The starting design was a nanobody directed at bacterial small ribosomal subunit protein uS9.

Target: MAKESRYTEAVGRRKTATARVRITPSKSTSMVVNGKDAKDYFPLNIMMKTAYEPLQVLGVTYTVTAKVRGGGQKAQAEAVRLGISRAIIEIVPEQRKDLKVRGFLKRDPRSRERKKFGLKGARRAPQWSKR

Starting design: QVQLQESGGGLVQPGSSLRLSCAASGFTFDDGYMAWVRQAPGKGPEWVSSIKWSSGRTWYATSVKGRFSISRDNPSKTLYLQMNSLRPEDSAVYYCARADFGDDGPLRVYRGQGTQVTVSS

In silico complex, binder last:
């Protein structure tokens, strides 16, 4: 047996959303979420782009399937992003620090809320202490 | 149409430096990403470095951190990879890559033809 029918599986969580993600190296990138193409599953392009972000940053291609549940659609997209990042790290473990430090491995620091600008505001003030 | 052309590769001795260039066209300056990926014979593609085009934020593979530097020049739409302290294990074809969404939405990864870097002892 050539060990070819393999995928790398990981779980990403964001708030109450959970994504079980499986990736396989591929010549082209595709993503299916709960049986639907990601562009049909996520109603807003920003959510789809969030889920794809690790692949965009790395410039790599994988076939991705995800089963998501819980939370809102934005949280689900973030859960998928985390799951993909964790799965990639299992394939290329030497890149774990870079992926983790750069924020692709989102910890669940409580409710980073469903969206960053849900009029939370306070986060934005400190940033300008630098520009 | 996104088009990418790498150049600057060559045959050098260990410890040498090379600067790779990637001329990019066919996309709008935005908050997307560009990357360098390399592939040695008999191995799968290996991510090297990335940059977010708008902000200039950078990422590096641990194997090259401290030796390689990615940069870009927005006016000329050119991506660079400065490679210092080259080692034989850096030998590979280097590709610049951009993952972007096509007109109909699927993510596509565009790469140039690649430029060969050979570090021989």

All structures and binding outcomes were computed, and none was tested experimentally. Numbering is sequential along each chain and follows no antibody scheme.

The nanobody lay across the target helix containing Tyr52 and Gln56 and the loop after it. In CDR3, Ala99 met target Gln56, Phe101 covered Met48, Lys49 and Tyr52, and Leu107 rested against Thr29, Tyr52 and Gln56. In CDR2, Ser50 hydrogen-bonded to the backbone of target Val57, while framework Trp47 contacted target Leu58 and Gln95.

## Design 1

S50G/A99D sharply lowered predicted affinity relative to the start, leaving no reliable pose. Glycine removed the hydroxyl that had bonded to target Val57, and aspartate put a charge where alanine had fitted against target Gln56. Either could have been responsible.

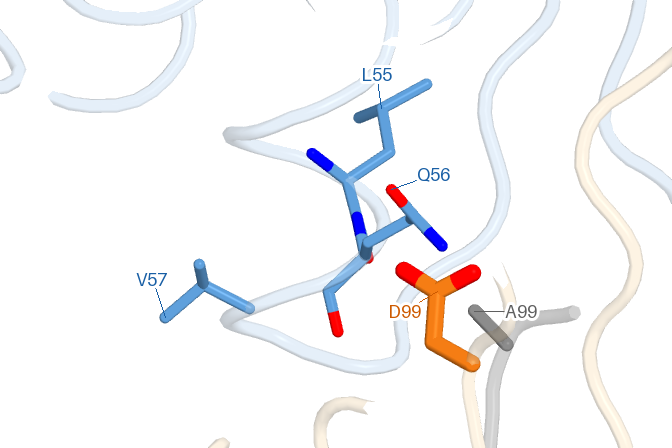
A99D overlaid on the earlier pose, with the old side chain gray, the new one orange and target Leu55, Gln56 and Val57 blue. Throughout, dashed lines are the polar contacts of just the one model drawn; the text counts only contacts that most of the models share.

## Design 2

D103S/V109T raised predicted affinity, and both CDR3 mutations were carried forward. Binder position 103 had no lasting contact before or after. Valine had touched target Gly59, Val60 and Thr61, whereas the similarly sized but polar threonine kept only Thr61. Binder Tyr33 also lost its hydrogen bond to target Glu53, so the contacts did not explain the gain.

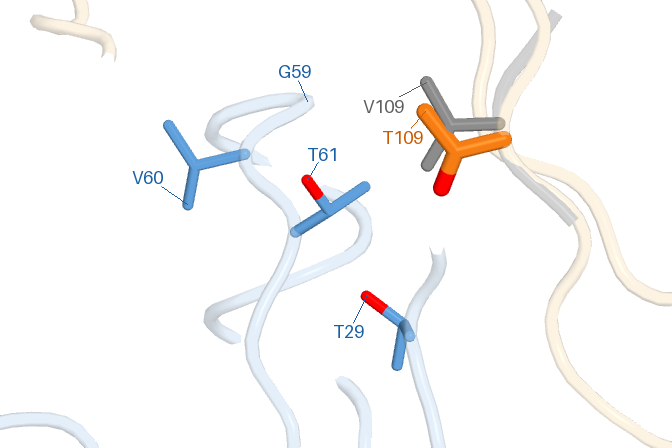
V109T beside target Thr29, Gly59, Val60 and Thr61.

## Design 3

A35N/S50I/D104E was a much poorer predicted binder than design 2 and could not be placed with confidence. Isoleucine lacked the hydroxyl that had bonded to target Val57, a plausible cause. However, binder Ala35 in CDR1 had grazed target Leu58 and Gly59, and Asp104 in CDR3 had grazed target Lys39, so enlarging them may also have mattered.

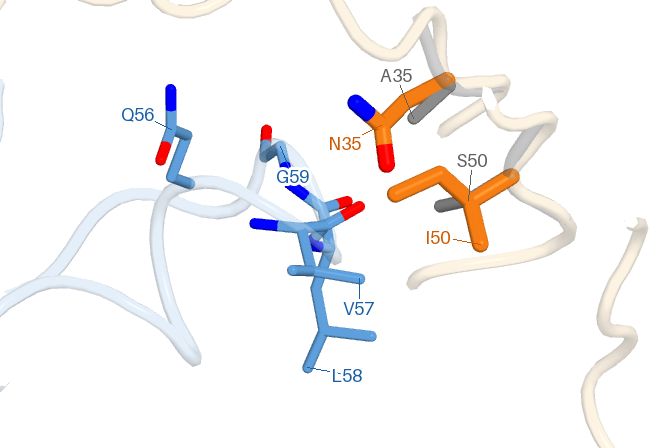
S50I/A35N overlaid on the earlier pose, near target Gln56, Val57, Leu58 and Gly59.

## Design 4

With S50F/T109N, predicted affinity fell steeply, and no dependable pose emerged. The bond to target Val57 again lost its donor, this time to a ring that may have been too bulky. Asparagine could also have disturbed packing against target Thr61.

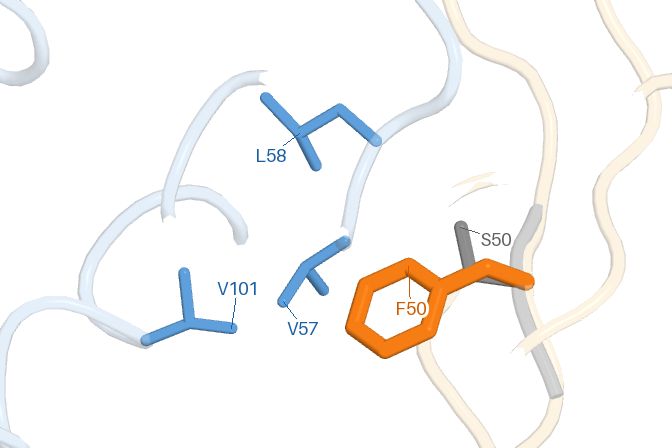
S50F overlaid on the earlier pose, near target Val57, Leu58 and Val101.

## Design 5

D100K/F101M/L107F was expected to enhance affinity and became the best design so far. Binder Phe107 kept leucine's contacts with target Tyr52, Leu55 and Gln56 and added Thr29, suggesting that the ring filled this patch more fully. Binder Met101 held target Met48, Lys49 and Tyr52 but lost Gln56, which position 100 still only brushed. Elsewhere, binder Glu46 reached target Gln95, and binder Ser103 gained a backbone hydrogen bond to target Asn45.

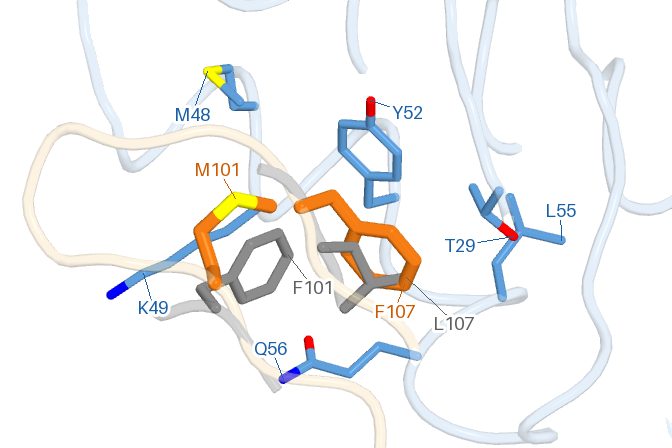
L107F/F101M among target Thr29, Met48, Lys49, Tyr52, Leu55 and Gln56.

## Design 6

T109V made binding less likely than in design 5, by the model. Valine retained target Thr61 and added Gly59, so lost packing was not the explanation. Because only a hydroxyl was exchanged for a methyl group, some polarity appeared useful beside these target loops.

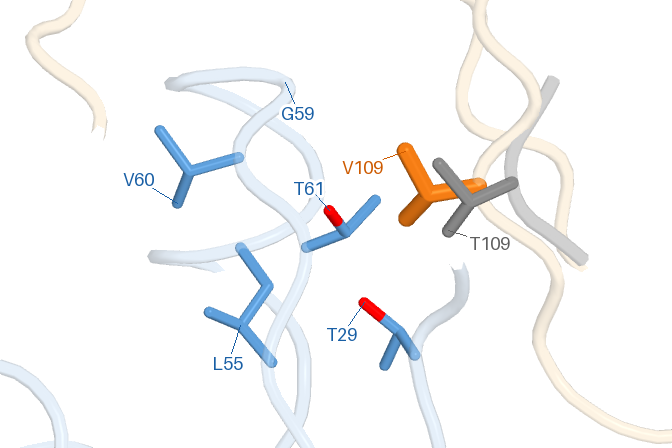
T109V beside target Thr29, Leu55, Gly59, Val60 and Thr61.

## Design 7

Predicted affinity fell with M101L/G105F/T109I. Branched leucine only skimmed target Lys49, giving up methionine's packing on Met48, Lys49 and Tyr52, and the bond to target Asn45 disappeared. Binder Phe105 found no stable partner. Binder Ile109 added target Leu55 and Gly59 but, like valine, lacked a hydroxyl. No single mutation could be blamed.

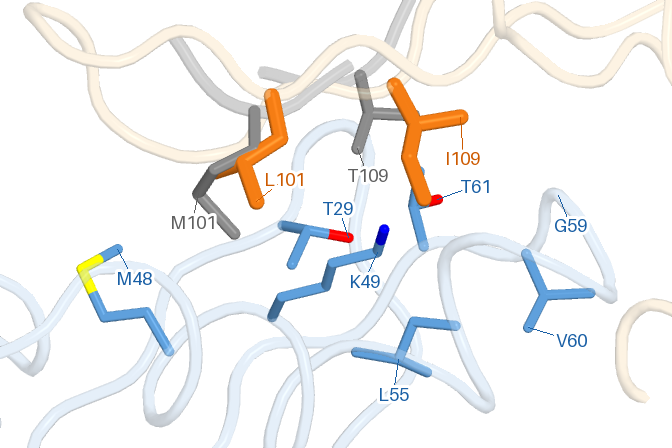
T109I/M101L among target Thr29, Met48, Lys49, Leu55, Gly59, Val60 and Thr61.

## Design 8

A99L/F107Q was expected to reduce affinity greatly, and its placement was uncertain. Leucine may have crowded target Gln56, while polar glutamine was probably a poor substitute for the ring against target Tyr52 and Leu55.

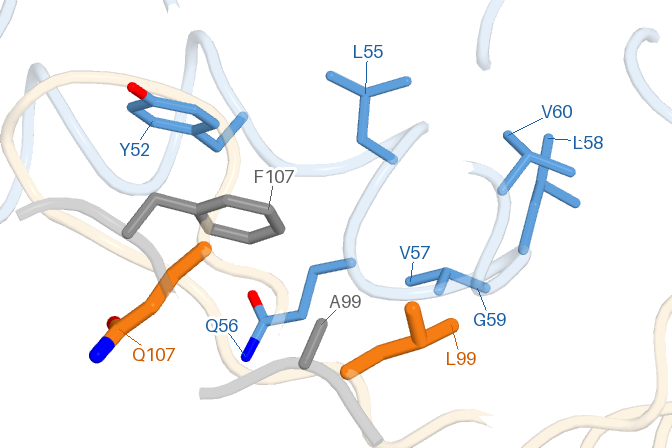
F107Q/A99L overlaid on the earlier pose, near target Tyr52 and Leu55 through Val60.

## Design 9

A99P/G105R gave a far poorer predicted binder, without a trustworthy pose. Proline may have distorted the CDR3 backbone beside target Gln56. Arginine added bulk and charge where a flexible glycine had lightly touched target Met48.

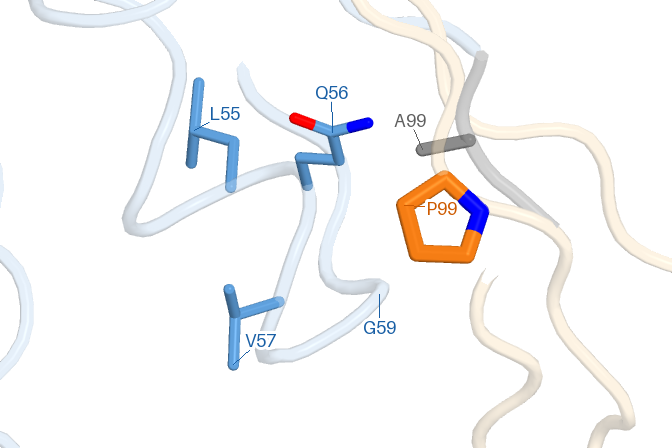
A99P overlaid on the earlier pose, near target Leu55, Gln56, Val57 and Gly59.

## Design 10

D104H lowered predicted affinity. Aspartate had grazed target Asn45, and histidine grazed both Asn45 and Lys39, so the contacts offered little explanation. Losing a negative charge near a lysine-bearing surface was one possible cause.

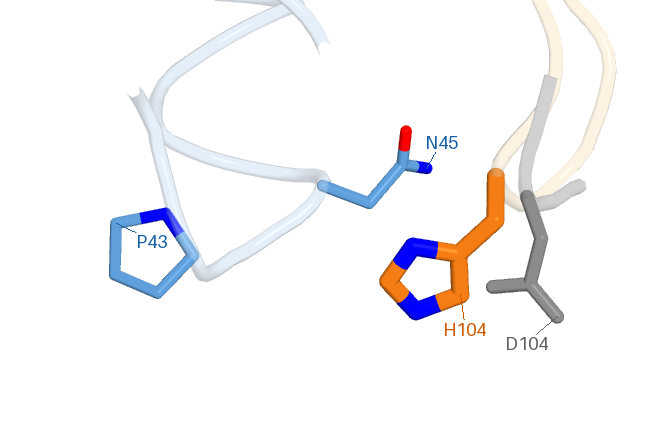
D104H beside target Pro43 and Asn45.

## Design 11

By the model, A99V/S103D/F107Y was far less likely to bind, and no clear pose was found. Valine added branching beside target Gln56, aspartate added charge near target Asn45, and tyrosine brought a hydroxyl to the patch around target Leu55. Crowding at binder position 99 was consistent with earlier designs but was not isolated.

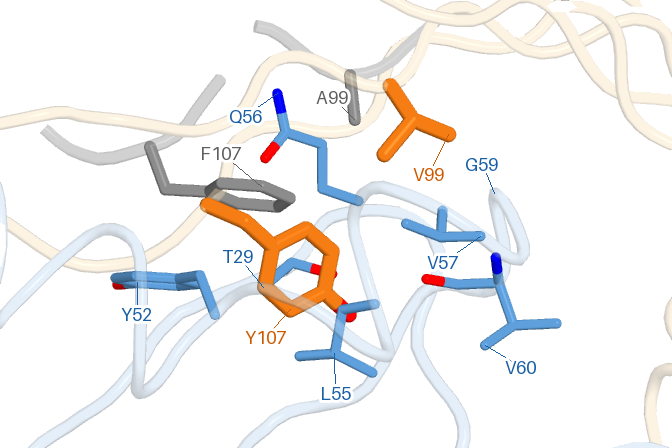
F107Y/A99V overlaid on the earlier pose, near target residues including Thr29, Tyr52, Leu55 and Gln56.

## Design 12

G102L/G105Y/T109H caused a large drop in predicted affinity, leaving the pose unresolved. The two glycines had made little or no contact, so they may have served to let CDR3 turn. Histidine might also have fitted poorly against target Thr61.

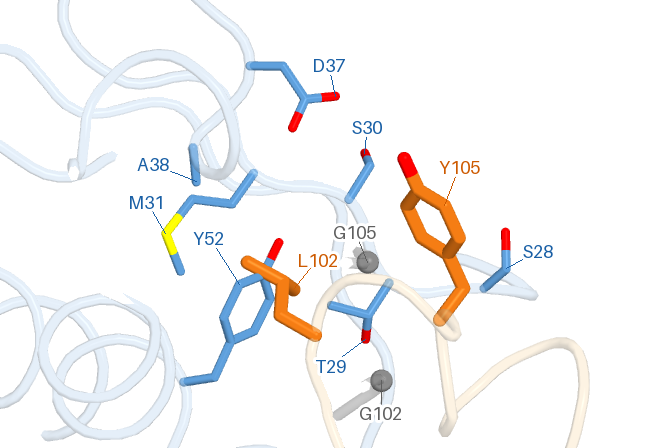
G102L/G105Y overlaid on the earlier pose, near target Ser28 through Met31, Asp37, Ala38 and Tyr52.

## Design 13

F107A was a poorer predicted binder than design 5. Alanine lost target Thr29 and Leu55 and scarcely reached Tyr52 and Gln56, and the bond to target Asn45 vanished. This single mutation suggested that the patch needed a larger side chain.

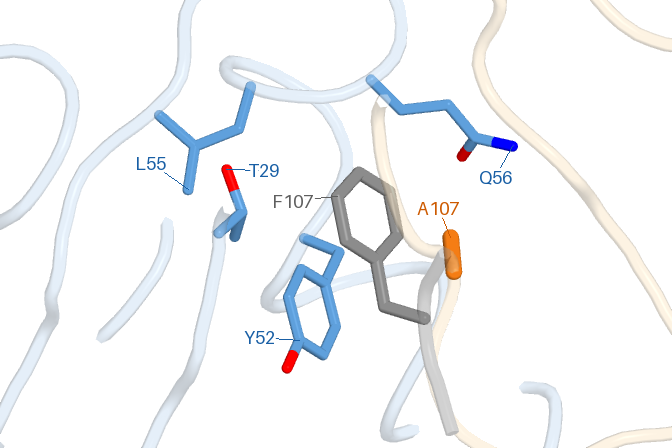
F107A beside target Thr29, Tyr52, Leu55 and Gln56.

## Design 14

A99S/K100E/F107L left predicted affinity about unchanged, so design 5 remained the best design so far. Small Ser99 hydrogen-bonded to the backbone of target Gln56, while binder Glu100 made no persistent contact. Leucine kept target Tyr52, Leu55 and Gln56 but lost Thr29. The mutations were either individually mild or offset one another.

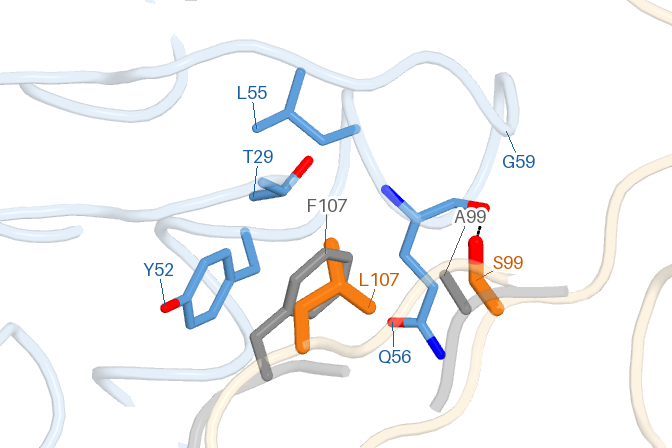
F107L/A99S among target Thr29, Tyr52, Leu55, Gln56 and Gly59.

## Design 15

With M101F, predicted affinity rose, and the mutation was kept. The ring retained target Met48, Lys49 and Tyr52 and also reached Gln56, probably covering the helix better. Binder Thr109 gained packing and a hydrogen bond to the backbone of target Thr29, although the Asn45 bond was lost. Design 5 had therefore probably benefited from D100K, L107F or both, despite its methionine.

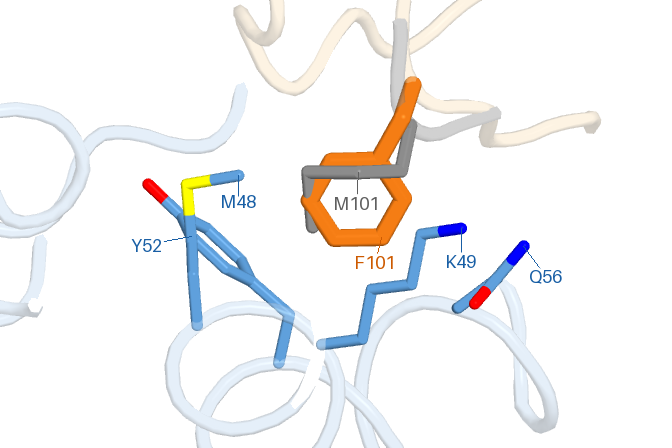
M101F beside target Met48, Lys49, Tyr52 and Gln56.

## Overall result

Design 15 ranked highest and was a far better predicted binder than the start, from which it differed by D100K/D103S/L107F/V109T.

Final design: QVQLQESGGGLVQPGSSLRLSCAASGFTFDDGYMAWVRQAPGKGPEWVSSIKWSSGRTWYATSVKGRFSISRDNPSKTLYLQMNSLRPEDSAVYYCARAKFGSDGPFRTYRGQGTQVTVSS

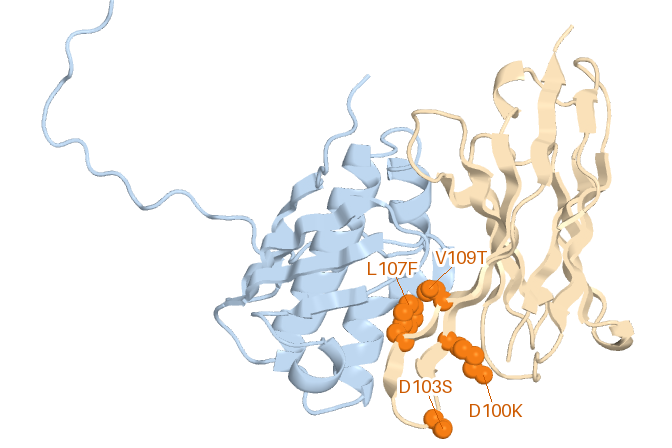
The final complex, with the target pale blue, the binder pale orange and side chains differing from the start as orange spheres.

The predictions favored large hydrophobic side chains at binder positions 101 and 107, around target Tyr52 and Gln56. Phenylalanine outranked methionine at 101 and alanine at 107, where leucine appeared tolerable. At 109, beside target Thr29 and Thr61, they preferred threonine's hydroxyl to valine's methyl. Binder Trp47, Trp59 and Thr62, never varied, extended the interface to target Gln95, Asp98 and Arg102.

The predictions also favored keeping binder Asp104 and, on evidence from combined mutations only, a small alanine or serine at 99 and the hydrogen-bonding serine at 50. Those combinations argued against bulk, charge or proline at 99, losing the hydroxyl at 50, and large replacements for the CDR3 glycines at 102 and 105.